# Substitutions in an antibody Fv directed at phosphoglucosamine mutase

The target was phosphoglucosamine mutase from Actinomycetes, represented by a sequence that may cover a single domain. Its site consisted mainly of β-strands and adjoining loops.

Target sequence: MTVLPQELINVSVADKHAVAQAVSVKQAVADAEAELGERGRVLLRPSGTEQLVRVMVEATTLEAARGTAQRIADIVAKPLS

Starting Fv: VH: QVQLQESGPGLVKPSETLSLTCTVSGFIDEDYDYHWVRQAPGKGLEWLGVIFTDGLAFYNTPFTSRLTISVDTSKNQFSLKLSSVTAADTAVYYCARSNDTYFDHWGQGTLVTVSS VL: EIVLTQSPDFQSVTPKEKVTITCRASQSVVNGLHWYQQKPDQSPKLLIKHASTLLSGIPSRFSGSGSGTDFTLTINSLEAEDAATYYCQQGRRTPWTFGQGTKLEIK

Predicted structure:
Amino acid sequence: MTVLPQELINVSVADKHAVAQAVSVKQAVADAEAELGERGRVLLRPSGTEQLVRVMVEATTLEAARGTAQRIADIVAKPLS
Amino acid sequence: QVQLQESGPGLVKPSETLSLTCTVSGFIDEDYDYHWVRQAPGKGLEWLGVIFTDGLAFYNTPFTSRLTISVDTSKNQFSLKLSSVTAADTAVYYCARSNDTYFDHWGQGTLVTVSS
Amino acid sequence: EIVLTQSPDFQSVTPKEKVTITCRASQSVVNGLHWYQQKPDQSPKLLIKHASTLLSGIPSRFSGSGSGTDFTLTINSLEAEDAATYYCQQGRRTPWTFGQGTKLEIK
Repeated sequence: MTVLPQELINVSVADKHAVAQAVSVKQAVADAEAELGERGRVLLRPSGTEQLVRVMVEATTLEAARGTAQRIADIVAKPLS
Repeated sequence: QVQLQESGPGLVKPSETLSLTCTVSGFIDEDYDYHWVRQAPGKGLEWLGVIFTDGLAFYNTPFTSRLTISVDTSKNQFSLKLSSVTAADTAVYYCARSNDTYFDHWGQGTLVTVSS
Repeated sequence: EIVLTQSPDFQSVTPKEKVTITCRASQSVVNGLHWYQQKPDQSPKLLIKHASTLLSGIPSRFSGSGSGTDFTLTINSLEAEDAATYYCQQGRRTPWTFGQGTKLEIK
């Protein structure tokens, strides 16, 4: 079985639901999906138990998965504006 | 109090597939994630991967070509299949549950020996 | 991959003495660093979560500190039952990783 290169980053936040719905975060996800194309996948999931958002990326290369995950994680970590 | 219990064969021949099941008491809770971790005799802990309740899985890099983790929430079980095993895969295998970024519950572990 | 390096690998200690174990991460894990105790033939047991939060039921002689890349587990006034191997672990990013372990023995 072959699994696409993948990266998951757990980001602590003040309000996991507000962050997941924030325009800046939604835009970052949309931009990443456009950049990665049909073979890439981006998921944001709030933690069920803690103020934490999971940034999950699959891409055709590990470098792309890691770079995209880190870029989105940095945006998720910023205070909401 | 959640309890996790590993089950499966303790002896596997080289080149074959190692298969283990973890049974979770009560139910598989969507607020938590479920992992496999192993420990070779006399060695440290090695994370193998995680599965979420919807079936999405993430694997440690050296295992992506031969490791599969799956979940069956109706049976309160998640499982591991590791193909093409060698003696280097001999270890105690633990199932574990994570809360946030840490493991809050562990199974007792099961020794799997890979031997011809 | 975030590599966790513990120090020391092994220490033989006298009861009642203070023990310090360090864990250094190759990249920041913020406070996503956790400590486990493992006795022979047993599963790991969580002692401290988020660098410094002591779990219920764990003796107060255990404490943790640190943030970012440098973390410390301290046992004030070691007890004989504390002889075990100690691991740090991060879950900040995949793959999740453990330190190599620190084995404590009682003199």

Structures and outcomes alike were computed rather than measured, with each effect resting on a model's assessment of the predicted interface. The prefixes H: and L: mark the antibody's heavy and light chains, and target residues carry no prefix. Numbering is sequential along each chain.

In the starting model, CDR-L3 ran along the target strand from E7 to N10, CDR-H2 covered L8 and M56, and CDR-H1 and CDR-H3 met the G48–E50 loop. Each variant was compared with the baseline, the best design up to that point.

## H:Y59N

H:Y59 in CDR-H2 rested against V3 and made a backbone hydrogen bond to Q6. The change to asparagine was predicted to hurt binding and was not kept. H:N59 had no stable contact with the target, although the lost contacts alone may not explain the decline.

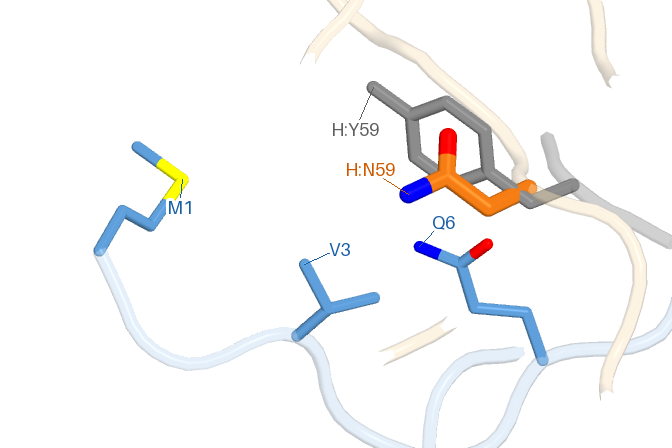
H:Y59N beside M1, V3 and Q6, with the old side chain in gray, the new one in orange and target residues in blue. These views use one predicted model apiece and draw its polar contacts as dashes; a bond that most other predictions lack is treated as absent in the text.

## H:T101Q

H:T101 in CDR-H3 lay against N10. Modelled binding was enhanced by glutamine, and this variant became the baseline. H:Q101 reached L52 as well as N10. Neighbouring H:D100 stopped packing against E50 and gained hydrogen bonds to N10 and S47 and a salt bridge with R54, so the benefit may have come partly from a repositioned loop.

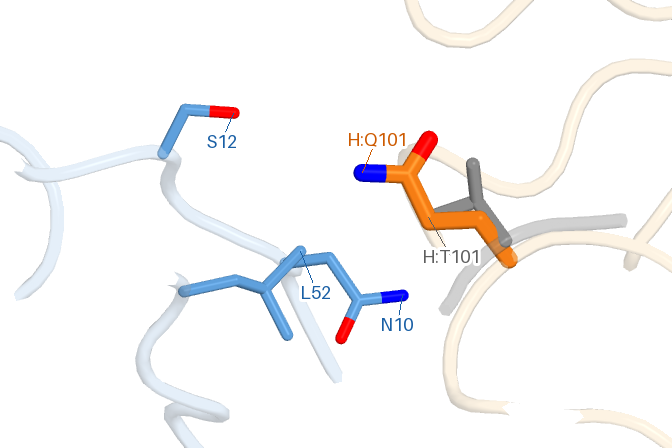
H:T101Q with N10, S12 and L52.

## H:Y32F

H:Y32 in CDR-H1 contacted T49. Removing its hydroxyl left predicted binding essentially as it was, and the baseline stood. Phenylalanine made the same contact, suggesting that the ring was sufficient.

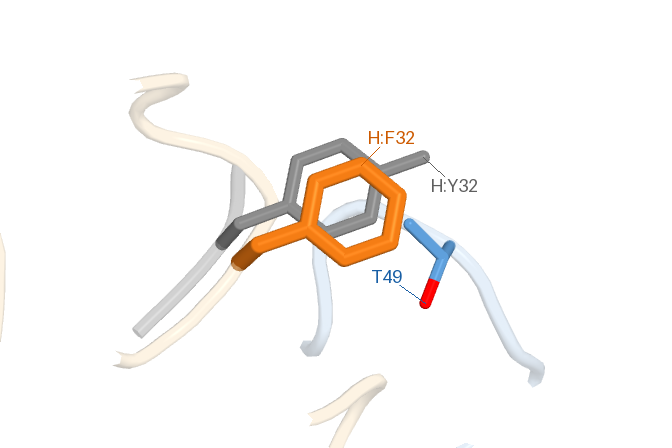
H:Y32F next to T49.

## H:D33R/H:F52Y/H:Y59R

H:D33 in CDR-H1 formed a salt bridge with R54. In CDR-H2, H:F52 covered L8 and M56, and H:Y59 met V3 and Q6. Introduced together, the substitutions loosened computed binding and were dropped.

H:R33 placed a positive charge near R54, which also lost its salt bridge with H:D100. H:Y52 lay against R54, and H:R59 kept only the V3 contact. Charge repulsion was a plausible cause, but no substitution was isolated.

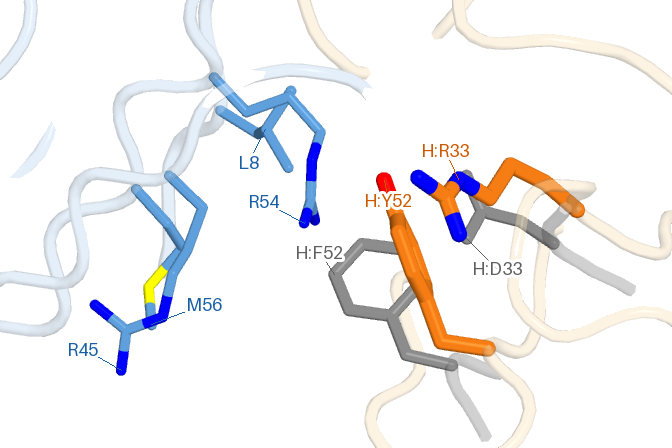
H:F52Y and H:D33R with L8, R45, R54 and M56.

## H:I28L

H:I28 in CDR-H1 made no lasting contact with the target. With leucine there, binding was expected to increase, and the substitution was carried forward. H:L28 did not engage the target either, so the contacts did not explain the gain.

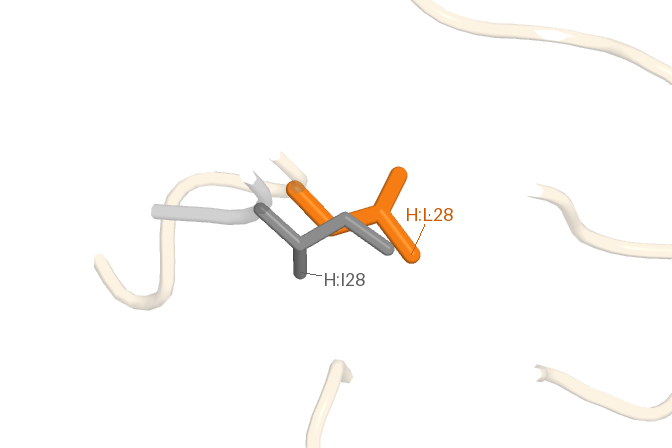
H:I28L, with no target residue near enough to be drawn.

## L:G32L

L:G32 in CDR-L1 had no side chain and no consistent target contact. Leucine was predicted to help binding and entered the baseline. It packed against N10, while H:Q101 gained a hydrogen bond to E50, L:W96 reached L8, and H:D100 lost its backbone bond to N10. The added side chain probably filled unused space beside the strand.

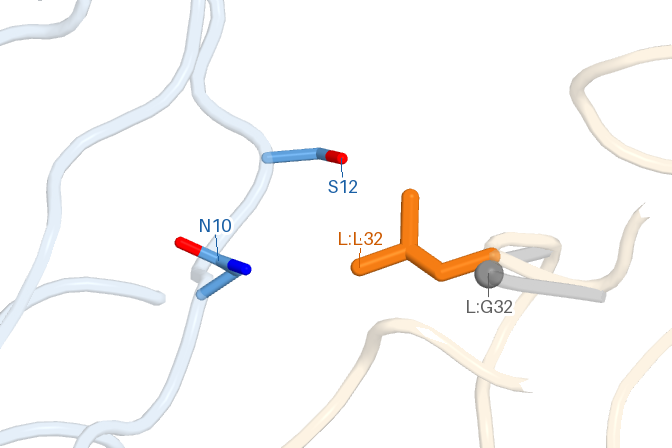
L:G32L with N10 and S12.

## H:D33Q/H:F58I/L:P95E

H:D33 paired with R54, H:F58 in CDR-H2 spanned Q6, E7, L8 and M56, and L:P95 in CDR-L3 had no stable target contact. Modelled binding was diminished by the combined substitutions, which were not retained.

H:Q33 only grazed R54, H:I58 kept just L8, and L:E95 found no partner. H:F52 shifted from M56 to L8, and H:Y59 lost its bond to Q6. The missing salt bridge may have mattered, but its effect could not be separated from reduced packing or removal of the proline.

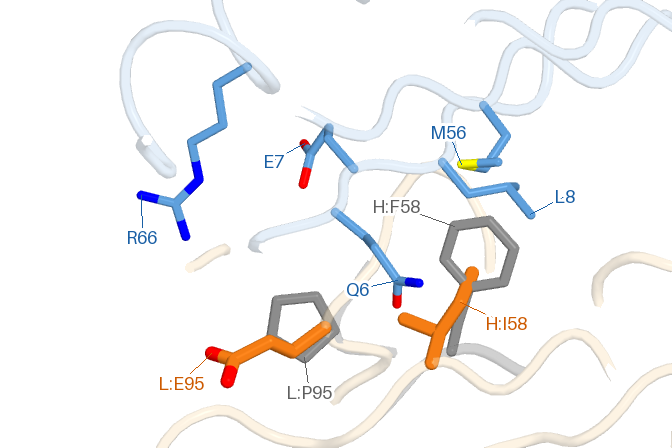
H:F58I and L:P95E with Q6, E7, L8, M56 and R66.

## H:F52W

In this baseline, H:F52 lay against R54 and M56. Tryptophan left predicted binding about where it was and was not adopted. It contacted L8 and M56, suggesting that this hydrophobic patch could accommodate a larger ring without rewarding it.

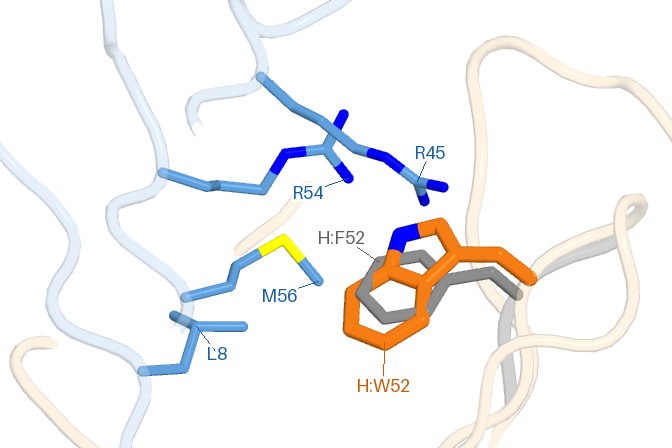
H:F52W among L8, R45, R54 and M56.

## H:D31N/H:Y32W/H:F52I

H:D31 and H:Y32 in CDR-H1 touched G48 and T49, respectively, and H:F52 touched R54 and M56. Built into the baseline, these substitutions weakened computed binding and were set aside.

H:W32 still met T49, but H:N31 only brushed G48 and T49, and H:I52 scarcely reached R54. H:Q101 also lost contact with N10. Loss of the aromatic ring at H:52 was one possible cause, though the bulkier H:W32 could have contributed.

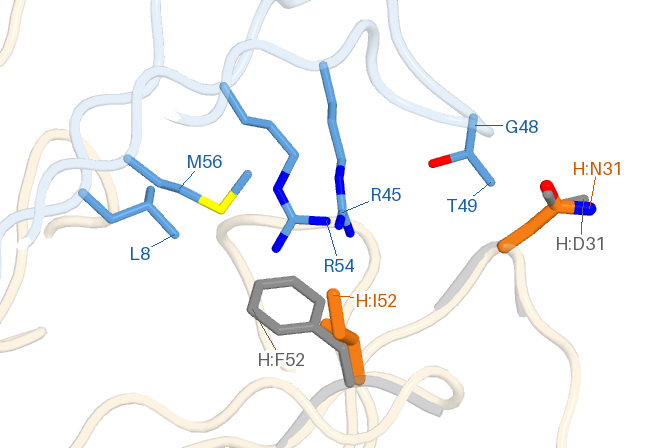
H:F52I and H:D31N with L8, R45, G48, T49, R54 and M56.

## H:D31N

H:D31, which rested on G48, was then replaced alone. Binding was expected to stay level, and the baseline was unchanged. Asparagine kept the G48 contact, so the charge seemed dispensable, and this substitution alone was unlikely to explain the preceding decline.

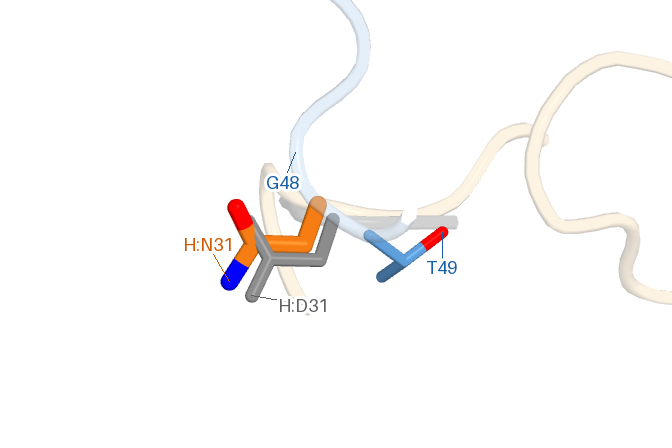
H:D31N beside G48 and T49.

## L:T94Y

L:T94 in CDR-L3 packed against L8 and paired with it backbone to backbone, with further hydrogen bonds to E7 and the L8 backbone. The change to tyrosine was predicted to hurt binding severely and was rejected.

L:Y94 kept the packing and backbone pairing but lost the other bonds, and H:Q101 lost its contacts with N10 and E50. Threonine's short side chain probably held a hydroxyl close to the strand in a way that the much longer tyrosine could not.

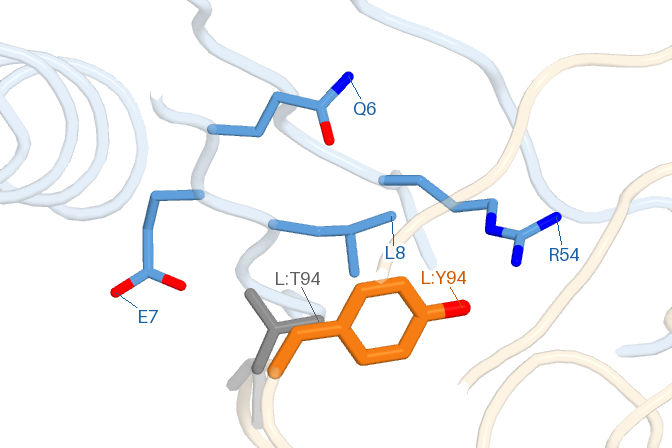
L:T94Y with Q6, E7, L8 and R54.

## H:D100S/H:Q101T/L:R92H

H:D100 contacted S47, T49 and L52 and formed a salt bridge with R54, but sat near the like-charged E50. H:Q101 met N10, E50 and L52, while L:R92 in CDR-L3 touched I9 and hydrogen-bonded to the N10 backbone. Predicted binding was enhanced by the combination, which became the baseline.

H:S100 hydrogen-bonded to S47, R54 and, through its backbone, N10. The restored H:T101 lay against L52, and L:H92 preserved the N10 bonds without touching I9. Elsewhere, H:F52 reached R45 and L:L32 reached L52, while L:W96 left L8. Serine may have relieved repulsion from E50 while still engaging R54, but the gain could be assigned only to the set.

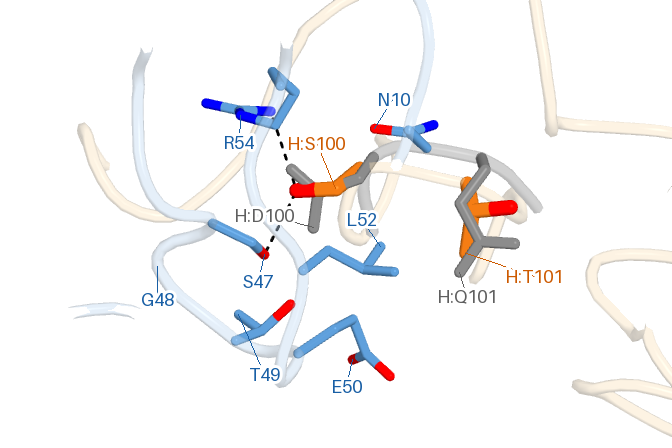
H:D100S and H:Q101T with N10, the S47–E50 loop, L52 and R54.

## H:N99S

H:N99 in CDR-H3 leaned on E50. Serine left modelled binding much as it was and was not kept. It hydrogen-bonded to T49 and E50, but H:S100 lost its hold on R54, so gains and losses may have cancelled.

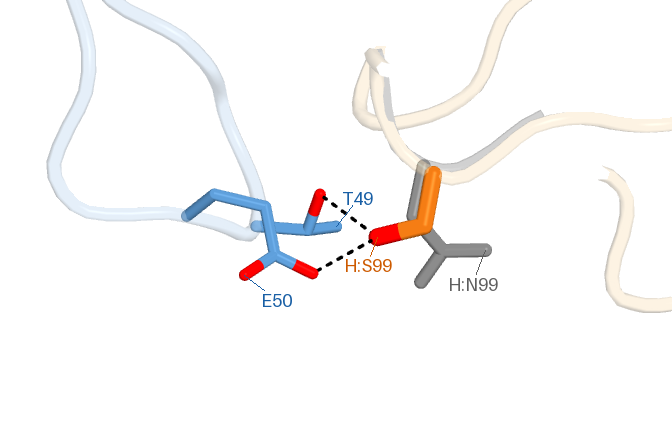
H:N99S beside T49 and E50.

## H:F58V

H:F58 lay across Q6, E7, L8 and M56. Placed in the baseline, valine roughly preserved predicted binding and was not carried forward. H:V58 touched only Q6, and H:F52 lost contact with R45, R54 and M56. This packing apparently contributed less than its extent suggested.

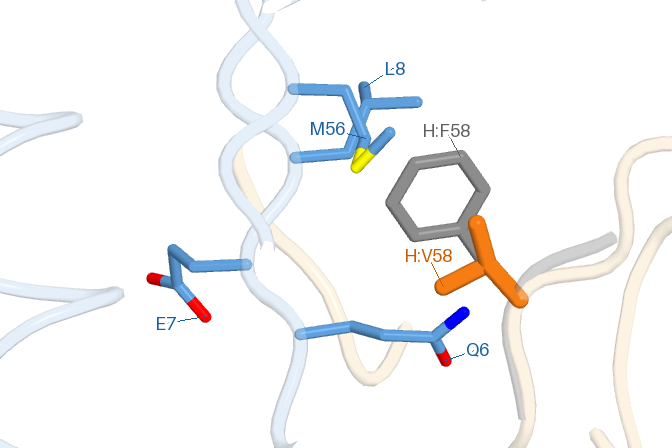
H:F58V with Q6, E7, L8 and M56.

## H:Y59S

H:Y59 still contacted V3 and made its backbone bond to Q6. With serine there, binding was expected to stay level, and the baseline was retained. H:S59 made only marginal contact with Q6. Asparagine had also shed the tyrosine's contacts yet fared worse, so its penalty may have reflected asparagine itself or the earlier baseline.

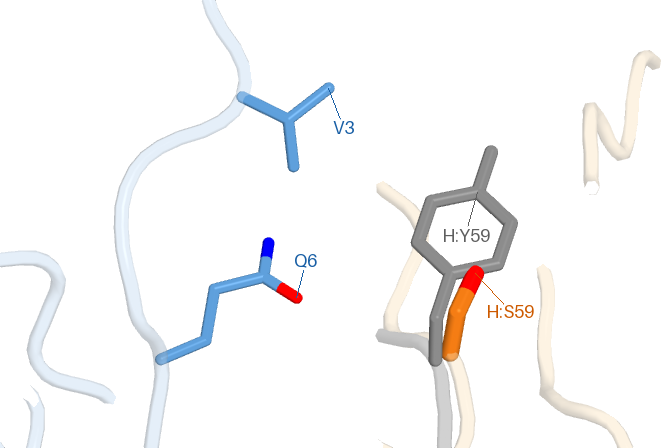
H:Y59S near V3 and Q6.

## Final design and target preferences

The best design carried H:I28L/H:D100S/L:G32L/L:R92H. It was predicted to bind far better than the starting Fv, and its interface was modelled with confidence.

Final Fv: VH: QVQLQESGPGLVKPSETLSLTCTVSGFLDEDYDYHWVRQAPGKGLEWLGVIFTDGLAFYNTPFTSRLTISVDTSKNQFSLKLSSVTAADTAVYYCARSNSTYFDHWGQGTLVTVSS VL: EIVLTQSPDFQSVTPKEKVTITCRASQSVVNLLHWYQQKPDQSPKLLIKHASTLLSGIPSRFSGSGSGTDFTLTINSLEAEDAATYYCQQGHRTPWTFGQGTKLEIK

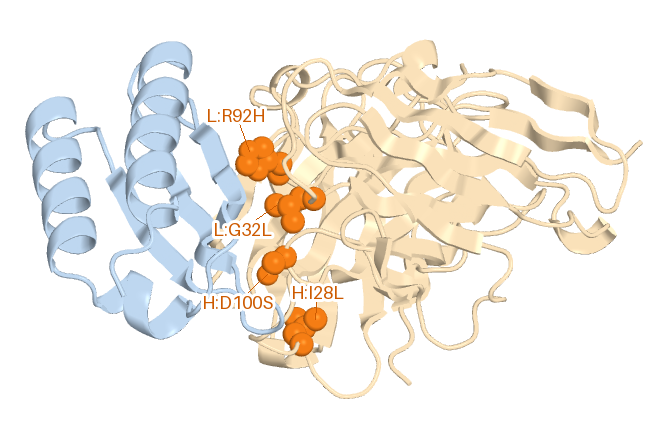
The final complex, with the target in pale blue, the Fv in pale orange and side chains that differ from the start as orange spheres.

Along the E7–N10 strand, the predictions favored backbone pairing by L:92 and L:94, with a small hydroxyl-bearing threonine at L:94 and a leucine at L:32 covering N10 and L52. L:R93 added a salt bridge with E7, though it was never varied.

Around the target's arginines, the favored design kept H:D33 opposite R54 and the untested H:D54 opposite R45. Near E50 it had small, neutral polar residues at H:100 and H:101, supported only in combination with L:H92. Phenylalanine or tryptophan at H:52 suited the L8/M56 patch, and tyrosine or phenylalanine at H:32 suited T49. Leucine was preferred at H:28 without direct contact, while H:31, H:58 and H:99 tolerated the single substitutions tried.

The predictions argued most strongly against tyrosine at L:94. They also disfavored asparagine at H:59 and the combinations that removed the acid at H:33 or the aromatic ring at H:52.